A carrier domain-containing protein from Actinomycetes poses a mixed chemical problem: exposed leucines and valines lie among charged side chains, so a binder must cover greasy surface while accommodating charges that prefer water.

Target sequence: MTRDQVSAVVRENILAVRPDLDPSEIREDRTMEELGCSSLDRLDVVVGCLDACDLDLRAERLDGVTGIGGLVDALLAGAVRRP

Starting antibody Fv: VH: EVQLVESGGGLVQPGGSLRLSCAASGFTFGYFDMNWVRQAPGKGLEWVGEILSRRRRGTTHYAESVKGRFTISRDDSKNSLYLQMNSLKTEDTAVYYCARILPGSLLKLFGSDAFDPWGQGTTVTVSS VL: DIVMTQTPLSLSVTPGQPASISCKSSQSLVDSDGYTYLNWVLQKPGQSPQRLIYEVSNRLSGVPDRFSGSGSGTDFTLKISRVEAEDVGVYYCMQDLDLLTFGQGTKLEIK

This is the structural model for those sequences.
């Protein structure tokens, strides 16, 4: 997957839990918390992104992820490692 | 609000069959592995089995004590988890819980705000 | 299967006094990723179980800081520094390294 594809997956998953958001507000320099996502929203987004990227839940890949850009980076790194 | 609600418990004779259901709400059900855990009267918790998420193609694993007799399935379009119990024995008498159990790495990511929902349980009694 | 052994199986504690529960696994709970797959679960009377602690020592939200977890490898401890009436219930250690396995449970009562 390309970075643009991963970014689109993240945006789609955020909009799925927050359909009220303007897509232009979903930027890599923001956090889901800053966008007003609840902790339940954030859980659904992260797990939904892993599902869309066909990745396992692995502790080491997500440790320390704090923002949208960080999530994109982690997903892209995981997607590159897949056969 | 995240909820899991079990149903379908009851009284059944040894050798009989019973199907339990678990209705999920408040989260995207298909994204998560789901578990059945049981508790015999006056006893501790015993893991029964799991069914993995949609991306893991619903792979199942079972405790040795139920393997070959119990089948876990899910219908993600109905946010529902099922436990088909066949060839029931008196030692299967228990309260049966469904649970969404998250790996520790996800709990660390979301801090203390994450939650492992368990249902309130449904009682199965296997008795002559 | 990984066997989890708890001691004691029952505790009767005066309010305000400490409590300590030991859990021993039949094999190391540390995986190649460096994580220790040890959790503590509480079932209060008449309630469904709830996780208190994950990865040895990390408390979930709403868990008072009088609860602390420690240990490594195969030996783990849950401590309650000052037991309160609301702490009554059955405490289980639980491993999630290879499937899921619970300890036998430790019943905590107030005397």
């Amino acid at each position: 997957m390309t970075r643009d594809q991963v970014s689109a997956v993240v945006r789609e998953n955020i909009l799925a839990v927050r359909p009220d958001l303007d897509p232009s507000e979903i930027r890599e320099d923001r956090t889901m918390e800053e966008l007003g996502c609840s902790s339940l929203d954030r859980l659904d987004v992260v797990v939904g992104c892993l599902d869309a990227c066909d990745l396992d839940l692995r502790a080491e890949r997500l440790d320390g992820v704090t923002g949208i850009g960080g999530l994109v980076d982690a997903l892209l790194a995981g997607a590159v490692r897949r056969p | 609000e995240v909820q899991l609600v079990e149903s379908g418990g009851g009284l059944v004779q040894p050798g009989g069959s019973l199907r339990l259901s678990c209705a999920a709400s408040g989260f995207t059900f298909g994204y998560f592995d789901m578990n059945w855990v049981r508790q015999a009267p006056g006893k501790g918790l015993e893991w029964v089995g799991e069914i993995l998420s949609r991306r893991r193609r619903g792979t199942t694993h079972y405790a040795e004590s139920v393997k070959g007799r119990f089948t876990i399935s899910r219908d993600d379009s109905k946010n529902s988890l099922y436990l088909q119990m066949n060839s029931l024995k008196t030692e299967d008498t228990a309260v049966y819980y469904c649970a969404r159990i998250l790996p520790g790495s996800l709990l660390k990511l979301f801090g203390s705000d994450a939650f492992d929902p368990w249902g309130q349980g449904t009682t199965v009694t296997v008795s002559s | 299967d990984i066997v989890m052994t708890q001691t004691p199986l029952s505790l009767s504690v005066t309010p305000g006094q400490p409590a300590s529960i030991s859990c021993k696994s039949s094999q190391s709970l540390v995986d190649s990723d460096g994580y220790t797959y040890l959790n503590w679960v509480l079932q209060k009377p008449g309630q469904s179980p709830q996780r208190l602690i994950y990865e040895v020592s990390n408390r979930l939200s709403g868990v008072p800081d009088r609860f602390s977890g420690s240990g490594s490898g195969t030996d783990f401890t849950l401590k309650i520094s000052r037991v309160e009436a609301e702490d009554v219930g059955v405490y289980y250690c639980m491993q999630d390294l290879d499937l899921l396995t619970f300890g036998q449970g430790t019943k905590l009562e107030i005397k």

Every structure and binding outcome here is computed, with nothing measured. H: and L: mark the antibody's heavy and light chains, and unprefixed residues belong to the target. Numbering runs sequentially along each chain.

## Similar side chains

H:R55 touches D51 and L55, H:L106 meets L43 and L57, and H:F110 covers R42, L43 and V46. Is predicted binding lower or higher after H:R55K + H:L106I + H:F110L? Neither, so the starting design remains the current lead. The lysine pairs with D54 while H:L110 loses V46, perhaps an even trade.

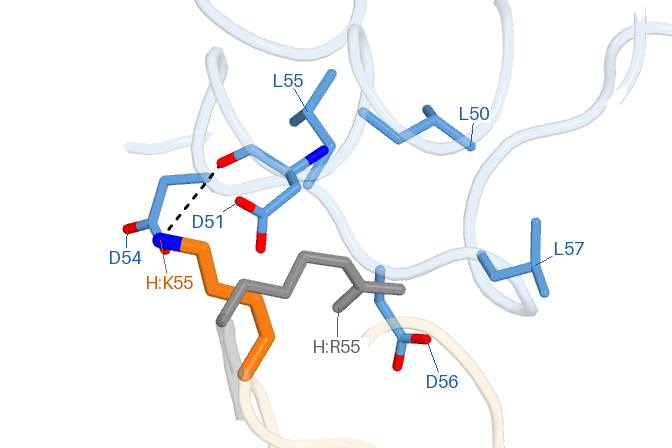
H:R55K beside D51, D54 and L55, with the old side chain gray, the new orange and target residues blue. The close-ups each come from a single predicted structure, whose polar contacts are dashed; some don't hold up in repeat predictions, and the text doesn't count them.

## Exchanging aromatic rings

H:F110 lies against the L43 helix, H:S112 has no steady partner, and L:D33 grazes R58. Is H:F110L + H:S112D + L:D33Y a gain, loss or wash? A predicted wash. Leucine keeps only L43, aspartate stays unpaired, and tyrosine reaches R81. The phenylalanine ring appears replaceable.

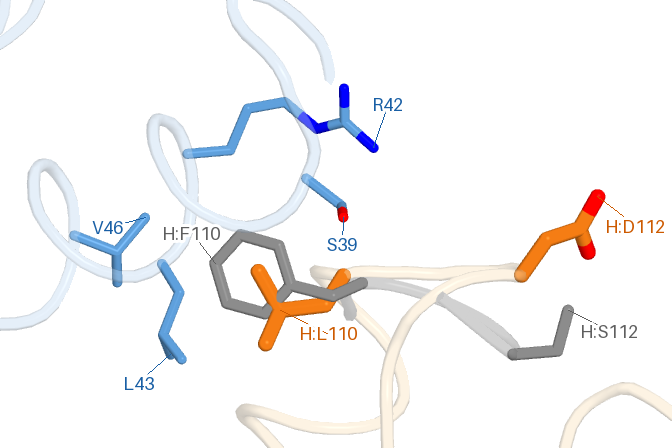
H:F110L + H:S112D near S39, R42, L43 and V46.

## Across the heavy-chain loops

H:Y31 rests on V47, G48 and D51, H:R55 hydrogen-bonds to D51 and L55, and H:F110 covers L43. What happens with H:Y31R + H:R55A + H:F110P? Predicted binding goes up, and this becomes the current lead.

The antibody shifts. H:R31 hydrogen-bonds to N13 and the D44 backbone, alanine keeps D51, proline meets D63, and L:E55 pairs with R61. Arginine plausibly suits this polar edge, though the credit is shared.

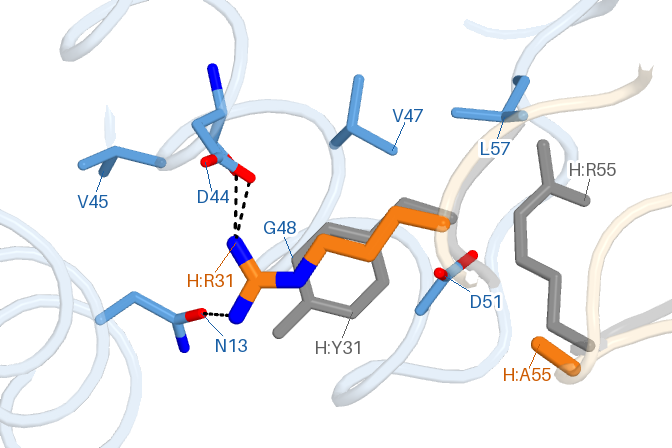
H:Y31R + H:R55A near N13, D44, V47 and D51.

## Tyrosine in CDR-H1

H:R31 bonds to N13 and D44, H:R57 has no steady contact, and H:S112 grazes S39. Weaker or stronger with H:R31Y + H:R57K + H:S112D? Weaker, by prediction. Tyrosine lies against the helix without either hydrogen bond. Since the other two gain no contacts, that loss is the likely cause, despite new salt bridges elsewhere.

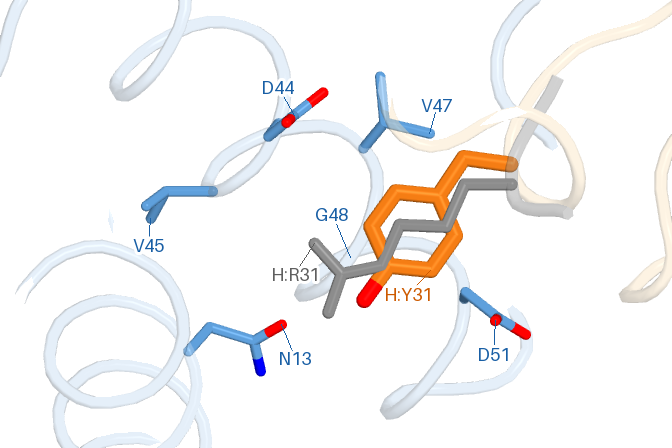
H:R31Y near N13, D44, V47 and G48.

## Larger side chains

H:T28 hydrogen-bonds to D44, H:L109 touches V46, and L:Y35 meets R61. Is H:T28K + H:L109F + L:Y35W worth synthesizing for tighter binding? Probably not, as predicted binding looks unchanged. Phenylalanine adds M32, R42, L62 and V65, but losing the D44 hydrogen bond and the L:E55 bridge to R61 may offset that.

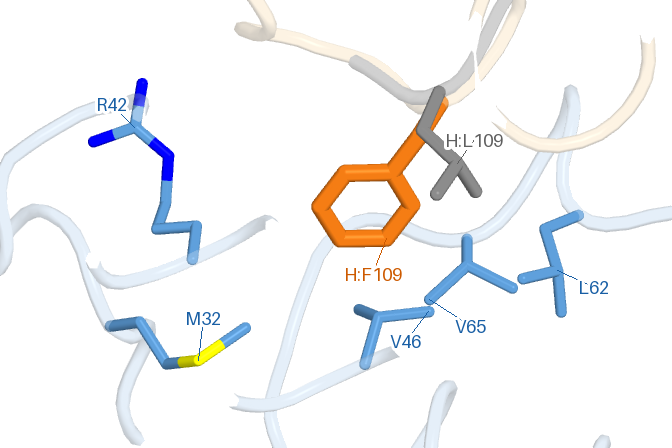
H:L109F among M32, R42, V46, L62 and V65.

## Lysine in CDR-H2

H:A55 touches D51, while H:G104 grazes R61 and L:E55 pairs with it. Is modelled binding lower or higher after H:A55K + H:G104Q + L:E55D? Essentially the same. Lysine bridges to D54 while the shorter aspartate loses R61, so one ion pair may simply replace another.

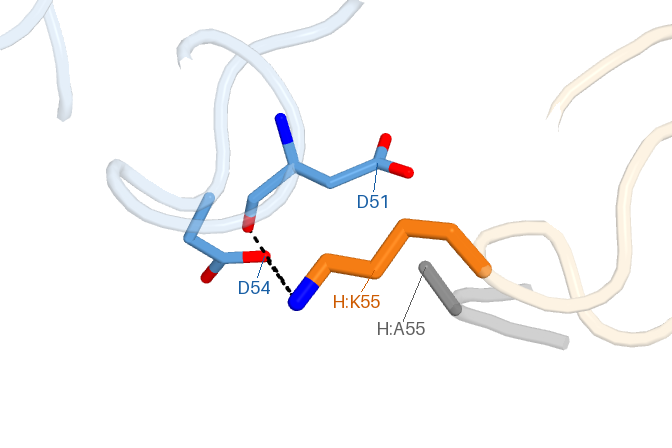
H:A55K beside D51 and D54.

## The far half of CDR-H3

H:K108 and H:P110 touch D63, and H:D113 meets S39. Gain, loss or wash for H:K108R + H:P110L + H:D113G? A predicted loss. Leucine reaches R42 and L43, but contacts with D63, S39 and R61 fade, possibly outweighing it.

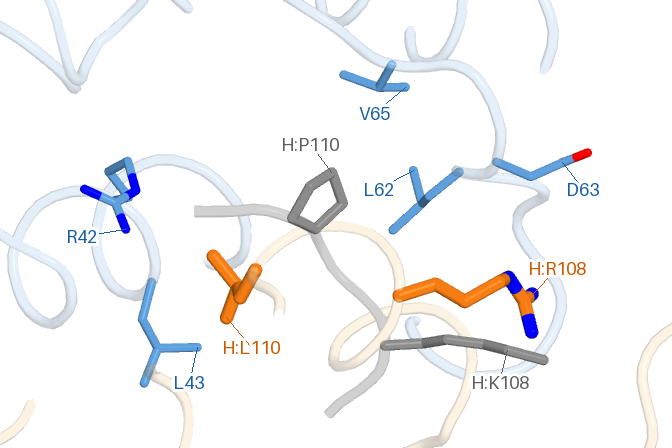
H:P110L + H:K108R near R42, L43 and D63.

## Two prolines

H:P103 meets R58, H:P110 meets D63, and H:S112 skims S39. What happens with H:P103L + H:P110G + H:S112A? Binding is expected to drop. Leucine adds L57 and glycine's backbone bonds to S39, but H:S105 loses its hold on L57 and R61. Removing both prolines may loosen the loop.

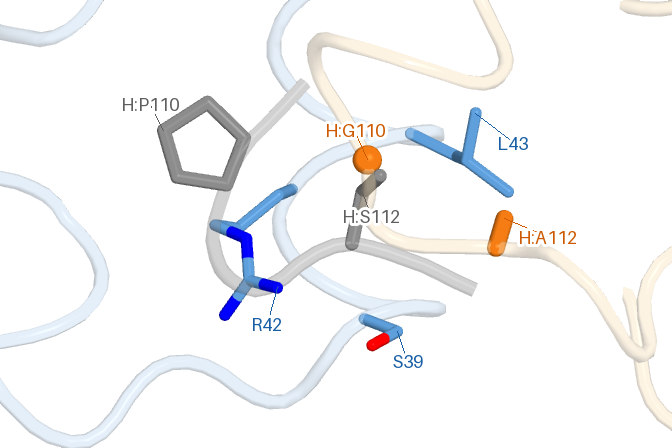
H:P110G + H:S112A near S39, R42 and L43, with the old binder laid onto the new pose.

## Rings and charges

H:F32 covers L43 and V47, H:K108 sits by D63 and the like-charged R61, and L:Y35 touches R61. Weaker or stronger with H:F32I + H:K108Y + L:Y35D? Far weaker, by prediction. No reliable arrangement of the complex emerges, so contacts cannot explain why.

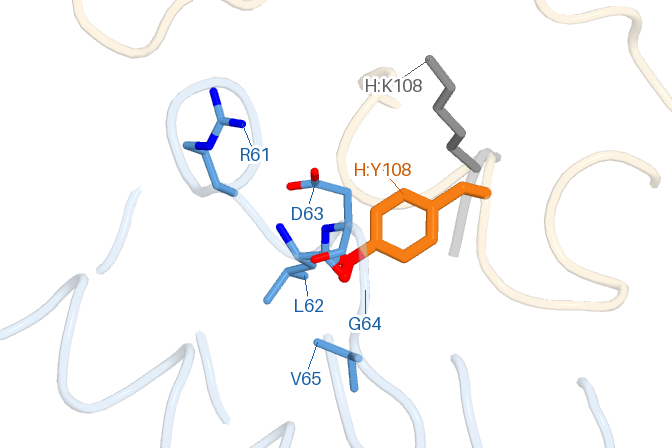
H:K108Y near R61, D63 and V65.

## Two serines

H:S105 bonds to the L57 backbone and touches R61, H:K108 meets D63, and H:S112 skims S39. Is H:S105Q + H:K108R + H:S112Y worth making? No, it is predicted to bind worse. Glutamine bonds to the R58 backbone and tyrosine finds L43, but L:E55 loses its bridge to R61, which may contribute.

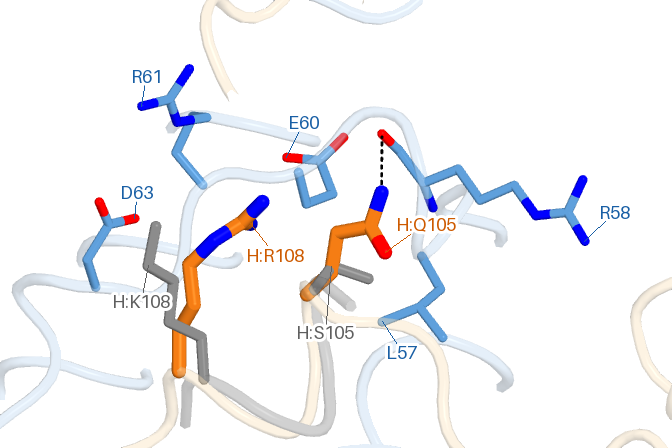
H:S105Q + H:K108R near L57, R58, R61 and D63.

## From leucines to rings

H:L106 touches L43 and V47, H:L109 touches V46, and L:D96 grazes R58. Is computed binding lower or higher after H:L106F + H:L109W + L:D96K? Neither. Both rings cover more of the helix, but lysine puts a positive charge near R58, perhaps cancelling the benefit.

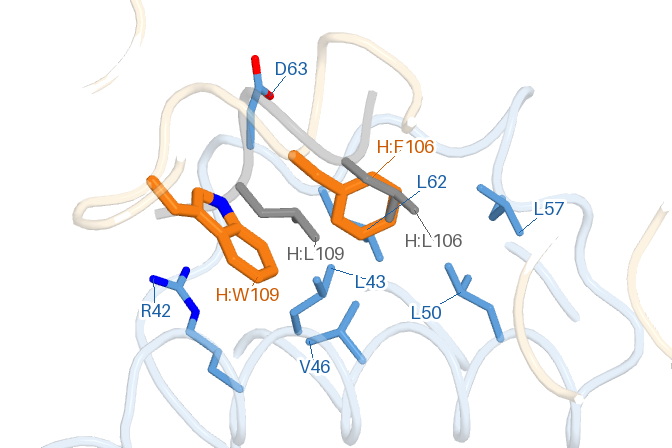
H:L106F + H:L109W near R42, L43, V46 and L57.

## Moving hydroxyl groups

H:S105 bonds to L57, H:L106 covers L43 and V47, and L:Y35 meets R61. Gain, loss or wash for H:S105T + H:L106Y + L:Y35F? A predicted loss. The modelled complex is too uncertain to supply a reason.

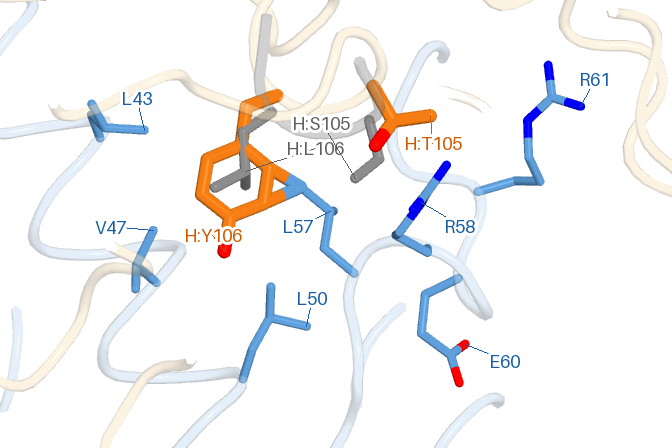
H:L106Y + H:S105T near L43, V47, L57 and R61.

## Isoleucine for proline

H:R57 lacks a steady partner, H:S105 holds L57 and R61, and H:P110 touches D63. What happens with H:R57G + H:S105Q + H:P110I? Predicted binding rises sharply, making this the current lead.

Isoleucine settles against S39, R42, L43 and V46, with a backbone hydrogen bond to R42. Glutamine touches L57, H:R56 pairs with D51, and H:K108 leaves R61. The branched side chain may fit the helix well, but hydrophobicity alone is no guarantee: leucine here belonged to a losing combination.

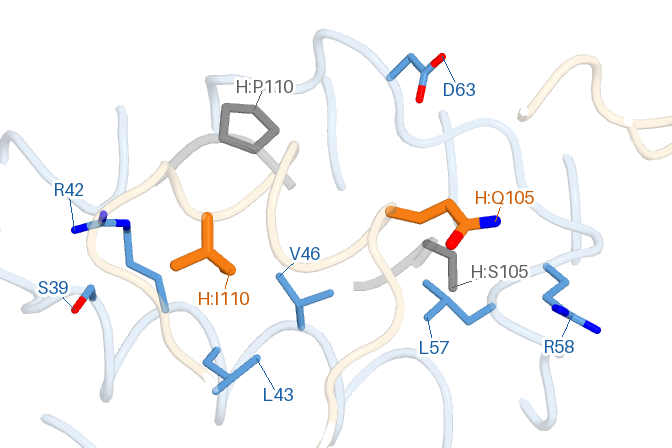
H:P110I + H:S105Q near R42, L43, V46 and L57.

## Glycine in both chains

H:I110 lies on the helix, L:Y35 now lacks steady contact, and L:Y37 hydrogen-bonds to R58. Weaker or stronger with H:I110G + L:Y35N + L:Y37G? Far weaker in the model. The backbone bond to R42 survives, but both glycines give up side-chain contacts, the likely cost.

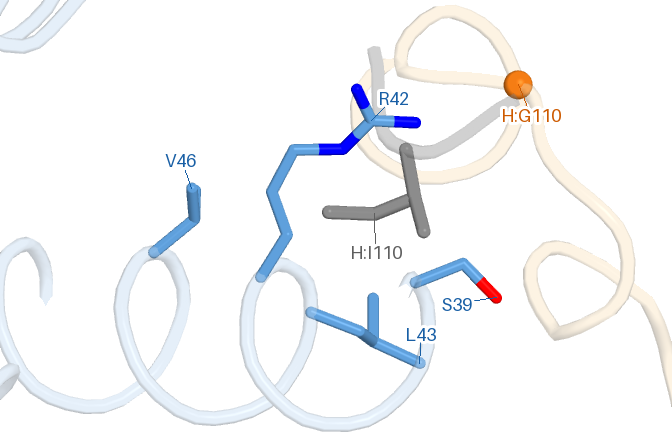
H:I110G near S39, R42, L43 and V46.

## The glycines with a tyrosine

Again H:I110 covers the helix and L:Y37 holds R58, which L:D33 only grazes. Is H:I110G + L:D33Y + L:Y37G worth synthesizing? No, predicted binding is far worse, although the new tyrosine reaches R58 and A59. The shared glycines look responsible, but their effects cannot be separated.

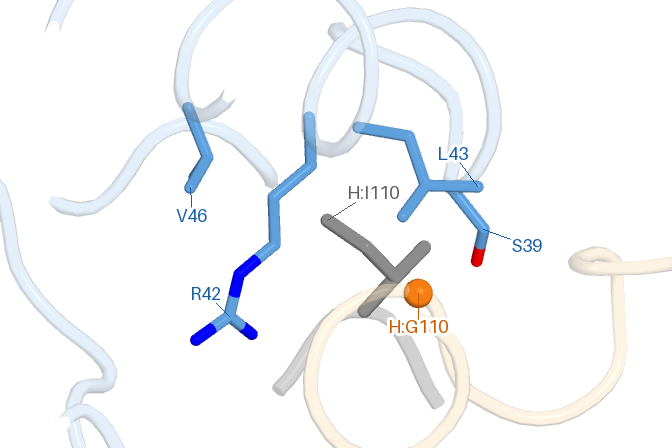
H:I110G in this combination, beside S39, R42, L43 and V46.

## Neutralizing charges

H:R31 bonds to N13 and D44, H:R100 grazes L43, and H:D113 skims S39 and R42. Is predicted binding lower or higher after H:R31Q + H:R100V + H:D113Q? Much lower. H:Q113 touches S39, valine has no partner, and H:Q31 meets only V47. Losing the H:R31 hydrogen bonds again seems costly.

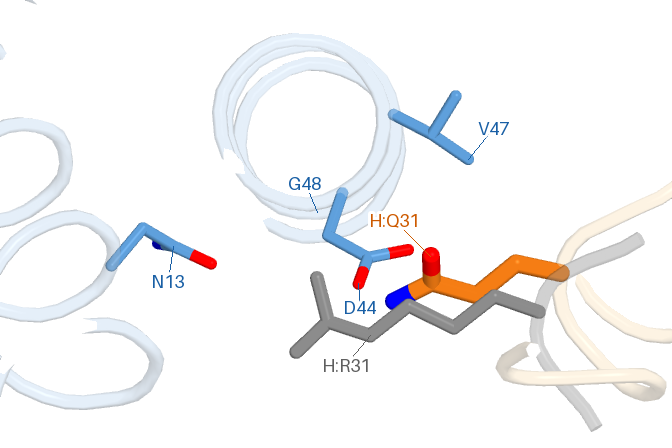
H:R31Q near N13, D44, V47 and G48.

## Aliphatic residues in CDR-H1

H:T28 bonds to D44, H:F32 covers L43 and V47, and the L:D96 backbone bonds to R58. Gain, loss or wash for H:T28I + H:F32L + L:D96T? A large predicted loss. Both hydrogen bonds disappear and leucine misses V47, any of which could matter.

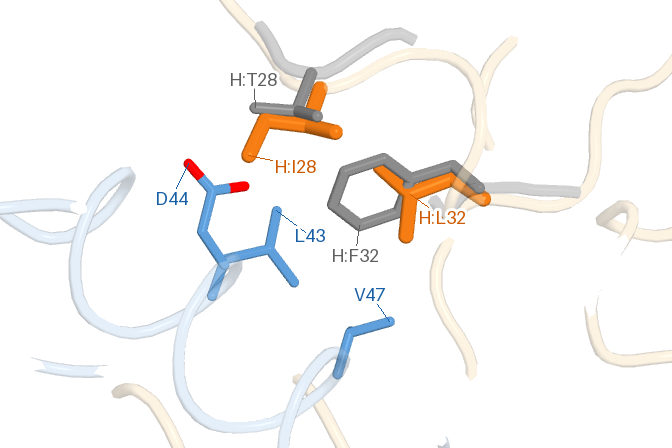
H:F32L + H:T28I near L43, D44 and V47.

## Less charge and more bulk

H:R100 grazes L43, H:K108 grazes D63, and H:L109 touches V46, L62 and V65. What happens with H:R100V + H:K108N + H:L109W? Predicted binding goes up, and this becomes the current lead.

Tryptophan spans M32, V46, V65 and L71 and hydrogen-bonds to the R42 backbone, while the other two gain no contacts. Filling this hydrophobic patch probably helps, though earlier combinations with a ring here were neutral, so context seems to matter.

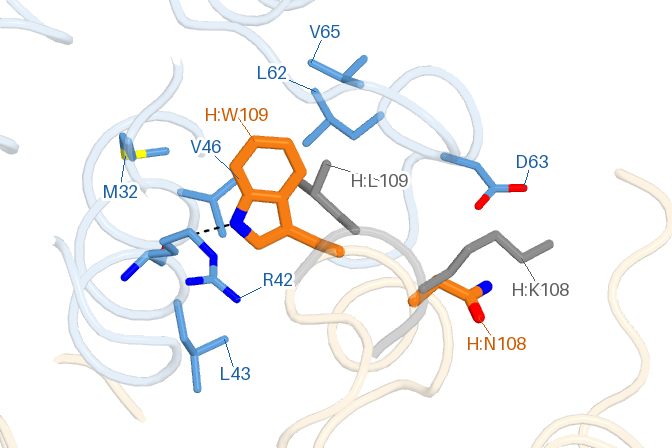
H:L109W + H:K108N near M32, R42, V46, D63 and V65.

## What this target wants

The best design carries H:Y31R + H:R55A + H:R57G + H:R100V + H:S105Q + H:K108N + H:L109W + H:F110I and is predicted to bind far better than the start.

Final sequence: VH: EVQLVESGGGLVQPGGSLRLSCAASGFTFGRFDMNWVRQAPGKGLEWVGEILSRARGGTTHYAESVKGRFTISRDDSKNSLYLQMNSLKTEDTAVYYCAVILPGQLLNWIGSDAFDPWGQGTTVTVSS VL: DIVMTQTPLSLSVTPGQPASISCKSSQSLVDSDGYTYLNWVLQKPGQSPQRLIYEVSNRLSGVPDRFSGSGSGTDFTLKISRVEAEDVGVYYCMQDLDLLTFGQGTKLEIK

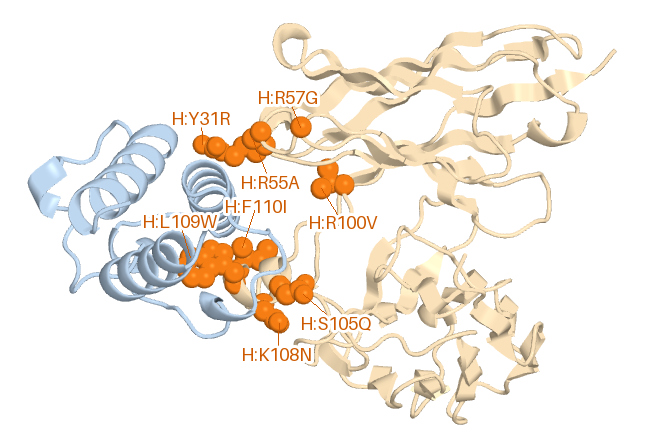
The final complex, with the target pale blue, the binder pale orange and changed side chains as orange spheres.

The predictions favor a hydrophobic CDR-H3 center: H:L102, H:L106 and H:I110 against L43, joined by H:F32 from CDR-H1, with H:W109 reaching toward M32 and L71. Around it, they favor specific polar partners: H:R31 for N13 and D44, H:T28 for D44, H:R56 for D51, and L:Y37 and the CDR-L3 backbone for R58.

They disfavor combinations that put glycine at H:110 or L:37, replace H:R31, or remove the H:F32 ring, and extra bulk or salt bridges bring no reliable gain. Because the changes came in groups, each single-position preference remains an inference.